Minibinder design against a Spirochaetales DUF4365 protein

A tyrosine near the target's N terminus marks this site, its ring lying close to a second helix that mixes hydrophobic, acidic and basic side chains. The target is a DUF4365 domain-containing protein from Spirochaetales, possibly a single domain of it, and the binder is a helical minibinder of 71 residues.

Target sequence: MNIYENLATQAITSFFYNEALWKKEIVFDFLLKPFNLQLLDIAEVKAQDNLKGTVPDFTIITKNSEKLRYEVKINNSGLTISEYDKDTRDAYLIRKNYSFREEIPIPKDKILFWEDLFEIIDKKGATTDFTRFDLIREYMCEDIHTLLFTPHEVAMLYSPDTIIAVYEMKEKLLEICRKFLDANVTKYEYKGKLDSKYGIGCYFKKKGAPEYDLFIGLSPHAEKYYSIAKYISGDNWDYFELDKEILAKCNTEEELQQEFNKNAEDVMLKIK

Starting binder: SERELNRFLILIYRLTRRLIKRSGGDPGDVPDIFREVARPVRERFRAGAFDVILAIKATDLTQEHVDRLAQ

Backbone model:
């Protein structure tokens, strides 16, 4: 079970014991809807965090001593439901956009959706704090889990030259940055490369510095995205812009590397 | 892993922004609150304690900082 599924389970169970009645009604009347029960029918809510086990993620125990066993899933892919779980679970709290190539292998009357709970909270909870559910919501809103293409991404499929150019630009940039560092080993020490949506370039440090606190290349999230970046603290970097005009004006690879190296050194003089 | 830590810290930043907006607070306070929450999160991560307890404590600490500003 990942950290966020544990958080979701803990949020639900602690919510029963620690929140105002009207907040509990929102959450638990929703969770009990498949059973035609309400908050007032609950005697106890038990969280069970079993990393190895076949125990439910949480159990609602009614005043009639009925046990309602729940599974919680917060990812939009990789749902695996064992035959044991199908036989021993009364409800499943899952995502509505769950990516399944086949029908969900759970009876529809046992399915609850996170998105429906959030809609109810939004309609009724404007003046209150559902903070642990808000963190789970932020997790679920992260776009990196969608397989849906944006119109821009679809447009790129009609232009293979654009895709090839991006790949070639990436390789050229990594090589030029690495050669700058390799040509200056008395001044700088290379750590490794980054090649992802978070950046394309080389991590390094000044020789003798205690930390690898420098990055040369592309940092797409920065205003000065073509730069040498200096780590400051936390998530904070200072960015010192490189001159893109150099990439356009050089006629030979040797000239390009020489002018790039000169620009990178001039920028390094501005970094304390 | 450090990737998982960074993803978590991004979520904490987004949570801080949501809580400040909901309380009617100043968006300019978001970075300061985030920094105060991120510091102990990084410390516990380096000590090998990246688990649900960390997530709960970070979430609650974020709310505590937002509540303190609302006073």
């Amino acid at each position: 079970m990942n950290i966020y599924e544990n958080l979701a389970t803990q949020a639900i169970t602690s919510f029963f014991y620690n929140e105002a009645l009207w907040k509990k009604e929102i959450v638990f009347d929703f969770l009990l809807k498949p059973f035609n029960l309400q908050l007032l029918d609950i005697a106890e809510v038990k969280a069970q965090d079993n990393l190895k086990g076949t125990v439910p993620d949480f159990t609602i125990i009614t005043k009639n001593s009925e046990k309602l066993r729940y599974e919680v899933k917060i990812n939009n892919s990789g749902l695996t439901i064992s035959e044991y779980d199908k036989d021993t679970r009364d409800a499943y709290l899952i995502r509505k956009n769950y990516s399944f190539r086949e029908e969900i292998p759970i009876p529809k009357d046992k399915i609850l959706f996170w998105e429906d709970l959030f809609e109810i909270i939004d309609k009724k909870g404007a003046t209150t704090d559902f903070t642990r559910f808000d963190l789970i919501r932020e997790y679920m809103c992260e776009d990196i889990h969608t397989l849906l293409f944006t119109p821009h991404e679809v447009a790129m499929l009609y232009s293979p030259d654009t895709i090839i150019a991006v790949y070639e630009m990436k390789e050229k940039l990594l090589e030029i940055c690495r050669k700058f560092l390799d040509a200056n080993v008395t001044k700088y020490e290379y750590k490794g490369k980054l090649d992802s949506k978070y950046g394309i370039g080389c991590y390094f440090k000044k020789k003798g510095a205690p930390e690898y606190d420098l990055f040369i290349g592309l940092s797409p999230h920065a205003e000065k995205y073509y730069s040498i970046a200096k780590y400051i603290s936390g998530d904070n970097w200072d960015y010192f812009e490189l001159d893109k005009e150099i990439l356009a004006k050089c006629n030979t690879e040797e000239e390009l590397q020489q002018e790039f190296n000169k620009n990178a050194e001039d920028v390094m003089l501005k970094i304390k | 892993s450090e990737r998982e830590l960074n993803r978590f810290l991004i979520l904490i930043y987004r949570l801080t922004r949501r809580l400040i907006k909901r309380s009617g607070g100043d968006p300019g306070d978001v970075p300061d609150i985030f920094r105060e929450v991120a510091r102990p999160v990084r410390e516990r991560f380096r000590a090998g304690a990246f688990d649900v307890i960390l997530a709960i404590k970070a979430t609650d600490l974020t709310q505590e900082h937002v509540d303190r500003l609302a006073q």

All structures and effects on binding here come from a model's predictions, not from measurement. Each trial changes the running best binder, initially the starting design, and is compared with it.

Trial 1. R7H/I56L changes binder Arg7, which lies against target Tyr139 and forms a salt bridge with Glu142, and binder Ile56, which grazes target Leu7, Gln10 and Arg132. The modelled interface improves, and both changes are kept. His7 retains its neighbours, now hydrogen bonding to Glu142, and adds target Tyr4, while Leu56 settles against the residues that isoleucine only grazed. Closer packing may explain the gain, but neither change can be credited alone.

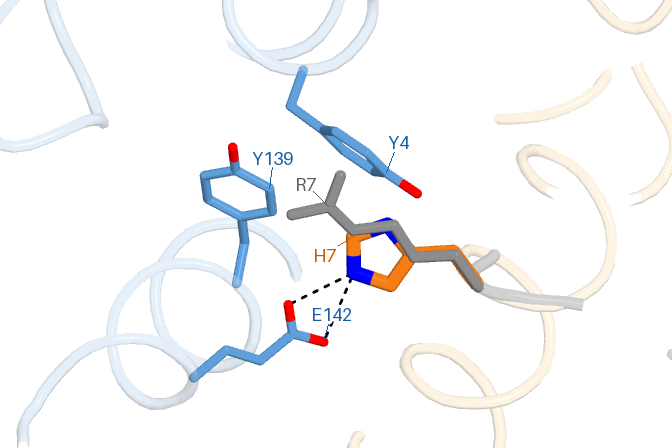
R7H, with the old side chain in gray, the new one in orange, and target Tyr4, Tyr139 and Glu142 in blue. Throughout, dashed lines are the polar contacts of just the one model drawn; the discussion ignores those that don't recur across predictions.

Trial 2. R22H/D51K replaces binder Arg22, which touches target Thr127 and Thr128 and pairs with Asp134, and binder Asp51, a loop residue brushing target Ile3. Predicted binding is greatly reduced, and the pair is dropped. The model cannot place the variant reliably. Histidine is shorter and mostly neutral, so a lost salt bridge is plausible, although the charge reversal at position 51 could also contribute.

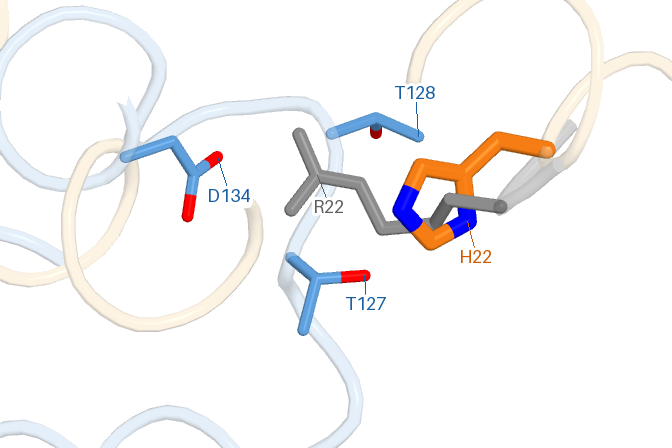
R22H overlaid on the earlier pose, with target Thr127, Thr128 and Asp134.

Trial 3. L15A/D60L alters binder Leu15, which rests on target Thr131, Asp134 and Leu135, and binder Asp60, the salt-bridge partner of target Arg132. The variant comes out far behind in the prediction and is discarded. No dependable binding geometry emerges. The pair presumably takes hydrophobic bulk from binder helix 1 and a complementary charge from helix 3, and either loss could dominate.

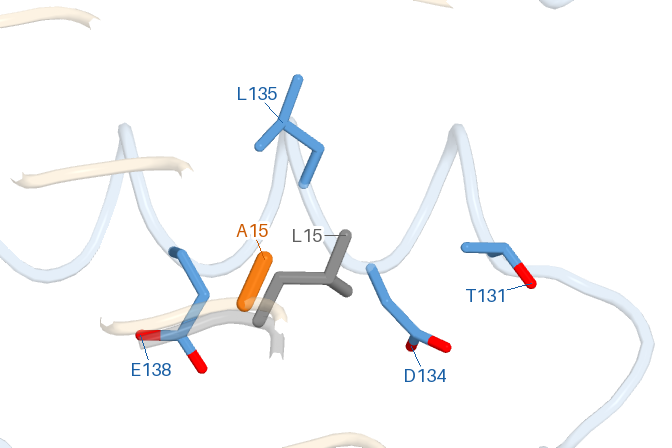
L15A overlaid on the earlier pose, with target Thr131, Asp134, Leu135 and Glu138.

Trial 4. L11G removes the binder side chain that sits among target Tyr4, Glu138, Tyr139 and Glu142. The modelled interface deteriorates, so Leu11 stays. The variant's placement is uncertain. Glycine probably leaves a gap beside the target's aromatic rings, and its flexibility may also weaken binder helix 1.

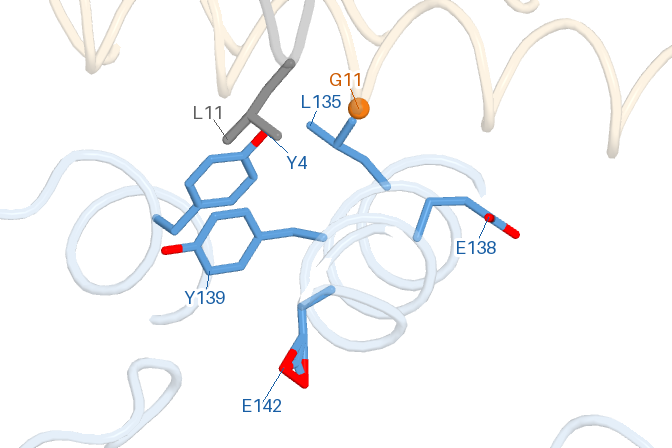
L11G with target Tyr4, Leu135, Glu138, Tyr139 and Glu142.

Trial 5. R18H replaces binder Arg18, which forms a salt bridge with target Glu138 and touches Asp134 and the like-charged Arg137. Predicted binding is reduced, and arginine is retained. His18 reaches only Asp134, the binder shifts, and its Leu11 loses contact with target Glu142. The long reach to Glu138 seems to be worth more than any relief from repulsion by Arg137.

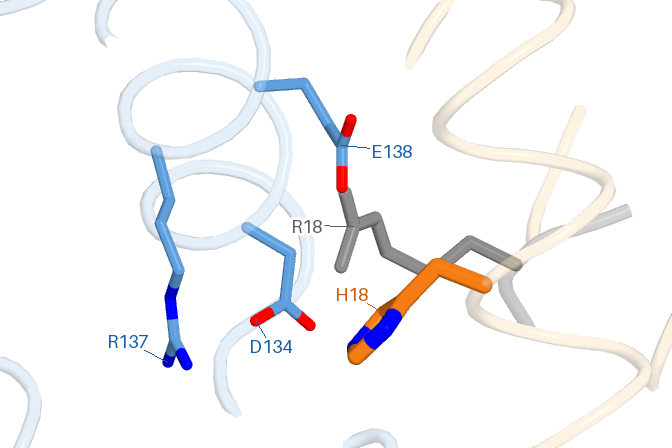
R18H with target Asp134, Arg137 and Glu138.

Trial 6. A55M lengthens binder Ala55, a helix 3 residue in marginal contact with target Leu7. This design comes out ahead in the prediction and becomes the running best. Met55 lies across target Ile3, Tyr4 and Leu7. Elsewhere, binder Phe8 gains target Leu135, binder Phe50 leaves target Ile3, and binder Asp67 nears the like-charged target Asp129. A long, flexible, nonpolar side chain probably covers a hydrophobic patch that alanine leaves largely open.

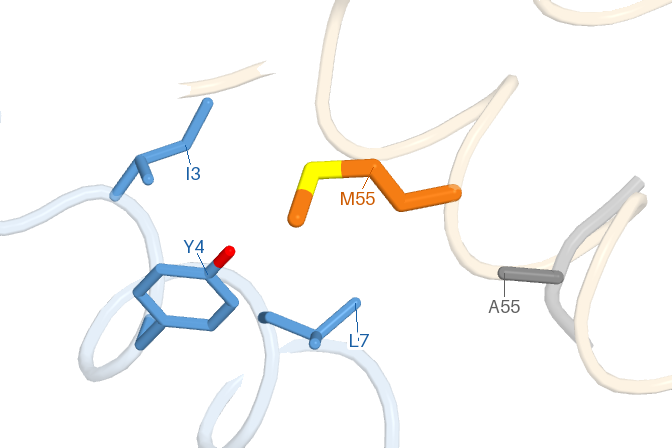
A55M with target Ile3, Tyr4 and Leu7.

Trial 7. E2D/R18P changes binder Glu2, which has no consistent target partner at this stage, and binder Arg18, with its contacts to target Asp134, Arg137 and Glu138. The modelled interface deteriorates sharply, and neither change is kept. The complex is too uncertain to assign contacts. Proline is the likelier cause, since it cannot form the salt bridge and tends to break helices, but it is not tested alone.

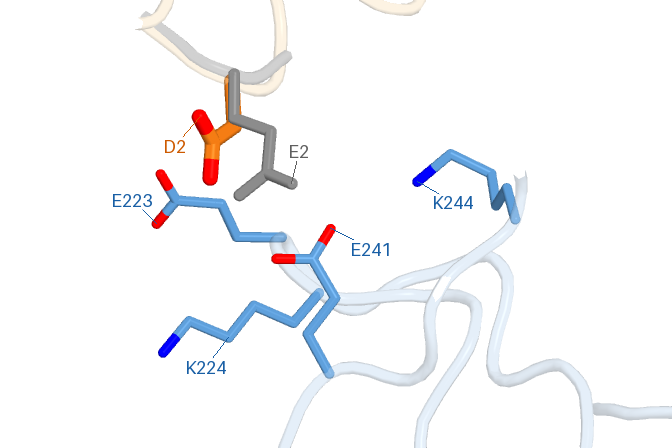
E2D overlaid on the earlier pose, with target Glu223, Lys224, Glu241 and Lys244.

Trial 8. T59I/Q63A acts on binder helix 3, where Thr59 touches target Thr131, Arg132 and Leu135, and binder Gln63 touches target Asp129 and hydrogen bonds to Thr131. Predicted binding is improved, and both changes carry forward. Ile59 keeps threonine's contacts and adds target Leu7, while Ala63 meets target Thr128 and Thr131. Binder Leu11 and Ile12 gain target Leu135, and binder Asp67 is no longer close to target Asp129. A more continuous hydrophobic surface may outweigh the lost hydrogen bond, though each change's share is unknown.

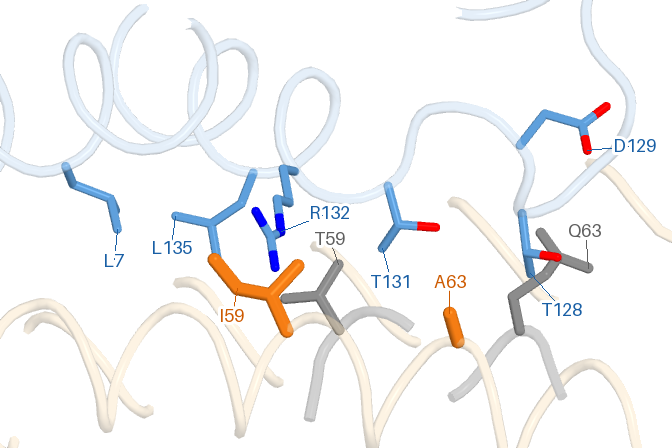
T59I/Q63A with target Leu7, Thr128, Asp129, Thr131, Arg132 and Leu135.

Trial 9. E2R/F45Y changes binder Glu2, which now has a backbone hydrogen bond with target Asp235 and lies against Asn236, Trp237 and Tyr239, and binder Phe45, which skims target Asn236. Predicted binding is essentially unchanged, and the running best stands. Neither new residue holds a target contact, which suggests that this peripheral patch contributes little.

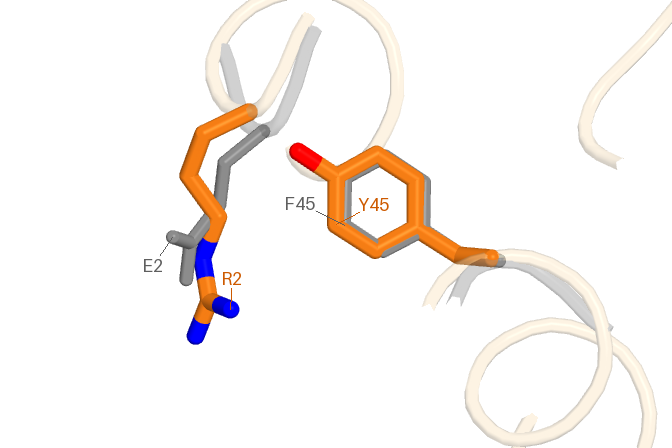
E2R/F45Y, with no target residue near enough to draw.

Trial 10. H65L replaces binder His65, a helix 3 residue without a regular partner on the target. The variant comes out about level in the prediction and is not adopted. Leu65 also stays clear of the target, so its hydrophobic surface presumably has nothing there to cover.

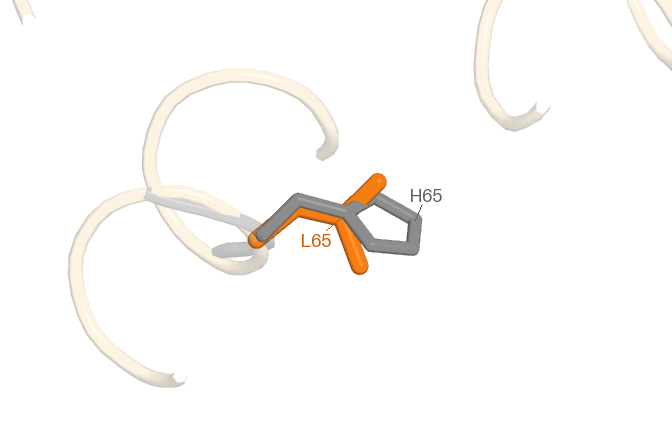
H65L, with no target residue within drawing range.

Trial 11. S23F puts an aromatic ring at binder Ser23, which touches target Thr127. The modelled interface fares about the same, so serine remains. Phe23 spreads over target loop residues Ala126, Thr127 and Thr128, but binder Leu19 and Arg22 lose their packing against Thr127, and binder Ile12 leaves target Leu135. The gains and losses may cancel.

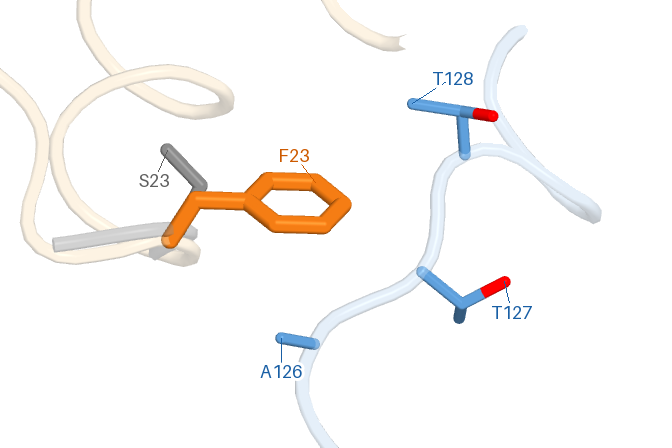
S23F with target Ala126, Thr127 and Thr128.

Trial 12. N6H/R17S changes binder Asn6, which rests against target His221, and binder Arg17, which makes no lasting target contact. There is no clear change in predicted binding, and the pair is set aside. His6 loses the His221 contact, and Ser17 only brushes target Pro151 and His152. Binder Leu56 gains target Gln10, while binder Arg18 leaves target Asp134. Neither replaced side chain appears essential.

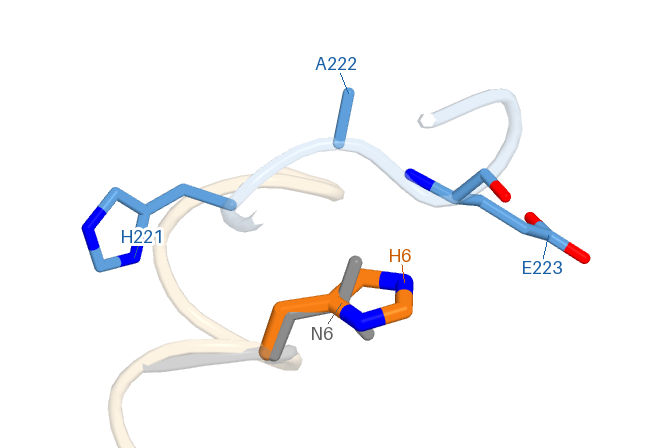
N6H with target His221, Ala222 and Glu223.

Trial 13. H7I/L19N replaces binder His7, which touches target Tyr4 and Tyr139 and hydrogen bonds to Glu142, and binder Leu19, which meets target Thr127. The prediction puts the variant roughly even with the running best, which stays. In a shifted pose, Ile7 keeps the tyrosines but not Glu142, and Asn19 meets target Thr128. New contacts from binder Glu4 and Phe8 to target Tyr4 may offset losses such as the hydrogen bond from binder Arg22 to the target Thr127 backbone.

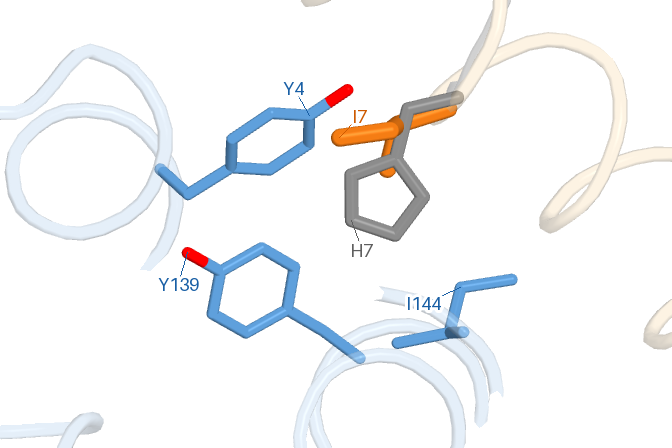
H7I with target Tyr4, Tyr139 and Ile144.

Trial 14. H7P changes only binder His7, the neighbour of target Tyr4, Tyr139 and Glu142. Predicted binding is about unchanged, and histidine is retained. Pro7 has just a glancing contact with Tyr4, so histidine's interactions appear dispensable. Proline may be tolerated because this position is fairly near the start of the helix.

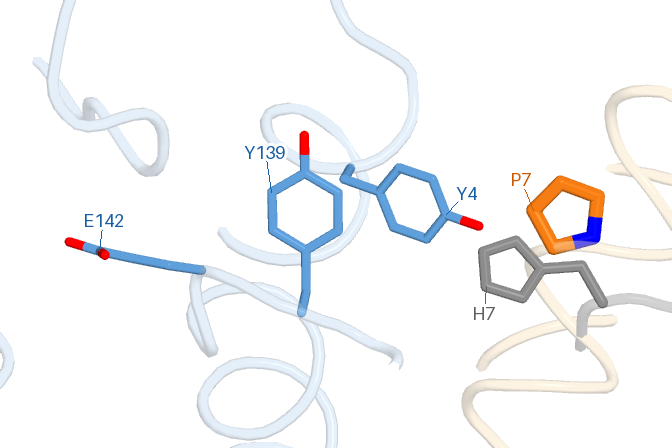
H7P with target Tyr4, Tyr139 and Glu142.

Trial 15. E4T/M55V alters binder Glu4, which grazes target Ile3 and Tyr4, and binder Met55, which covers target Ile3, Tyr4 and Leu7. The modelled interface deteriorates, and both changes are dropped. Thr4 remains marginal, while Val55 keeps Ile3 and Leu7 but misses Tyr4. Binder Val52 and Leu56 also lose target Leu7 and Ala11, respectively. Valine's shorter reach is the likelier cause, although the change at position 4 cannot be excluded.

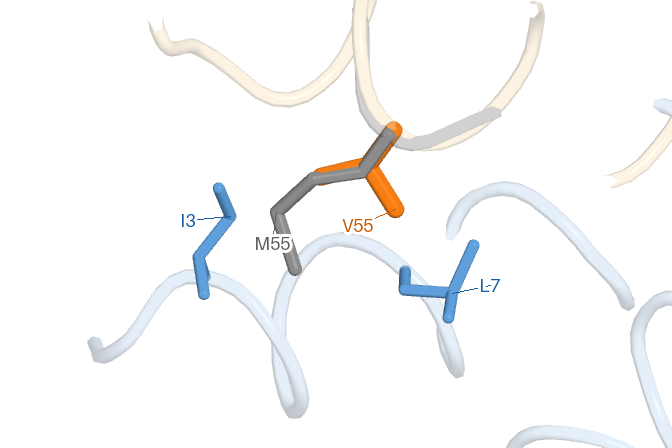
M55V with target Ile3 and Leu7.

Trial 16. E2N/H7Y changes binder Glu2, beside target Asp235, Asn236, Trp237 and Tyr239, and binder His7, beside target Tyr4, Tyr139 and Glu142. The design comes out neither clearly ahead nor behind in the prediction and is not kept. Asn2 has no persistent partner, and Tyr7 touches only the target tyrosines. Both binder positions again look tolerant.

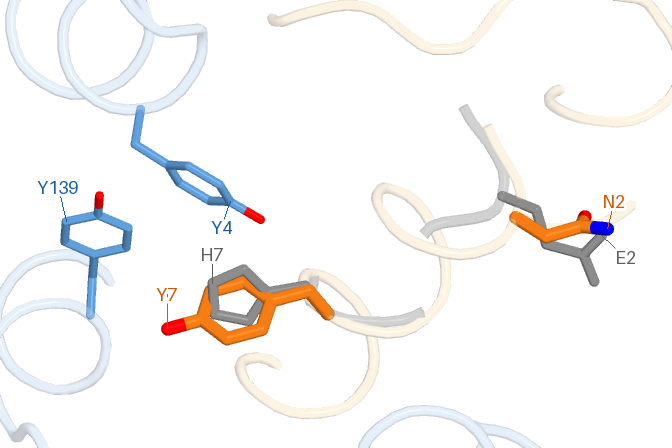
E2N/H7Y with target Tyr4 and Tyr139.

Trial 17. L15M replaces binder Leu15 where it lies on target Thr131, Asp134 and Leu135. Predicted binding is much the same, so leucine stays. Met15 touches the same residues, though binder Arg18 loses target Asp134. A nonpolar side chain of similar size appears able to do the same job.

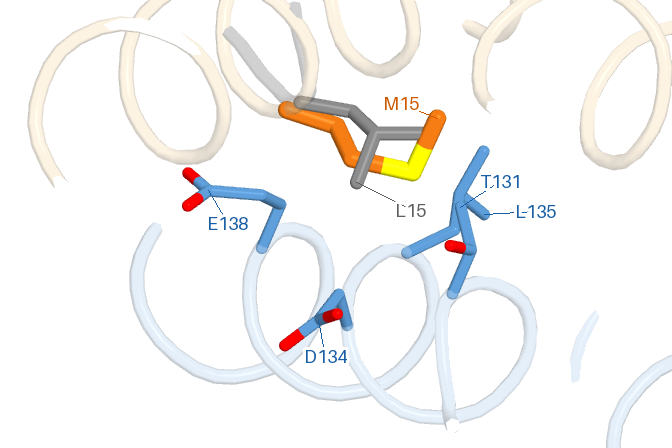
L15M with target Thr131, Asp134, Leu135 and Glu138.

The best design overall is that of trial 8, carrying R7H/A55M/I56L/T59I/Q63A. It comes out far ahead of the starting binder in the prediction, and its interface is modelled with confidence.

Final binder: SERELNHFLILIYRLTRRLIKRSGGDPGDVPDIFREVARPVRERFRAGAFDVILMLKAIDLTAEHVDRLAQ

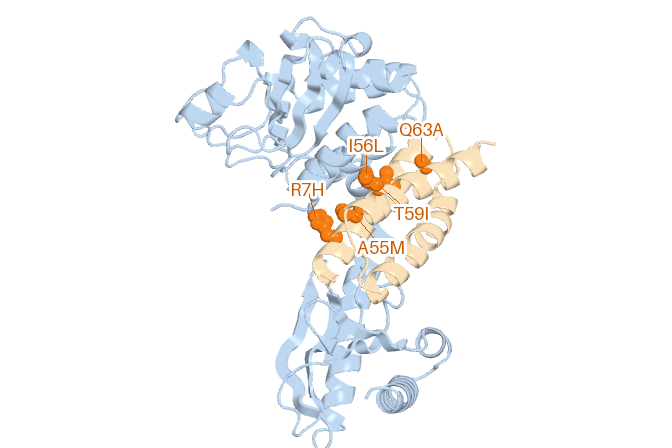
The whole final complex, with the target in pale blue, the binder in pale orange and the side chains that differ from the start as orange spheres.

The predictions favor a continuous nonpolar surface over target Ile3, Tyr4, Leu7 and Leu135, supplied by binder helices 1 and 3. On helix 1, this means leucine at position 11 and leucine or methionine at 15. On helix 3, the clearest case is Met55, long enough to reach target Tyr4. Binder Leu56, Ile59 and the small Ala63 fit the pattern, though each arrives as part of a pair.

Around that surface, the predictions favor keeping complementary charges. Binder Arg18 against target Glu138 has the most direct support. Binder Arg22 against target Asp122 and Asp134, and binder Asp60 against target Arg132, are supported only by paired changes. Binder positions 2, 6, 7, 17, 19, 23, 45 and 65 accept substitutions with little predicted effect. The changes to avoid are glycine at binder position 11 and histidine at 18 and, less certainly, short side chains at 15 or 55, proline at 18, and loss of charge at 22 or 60.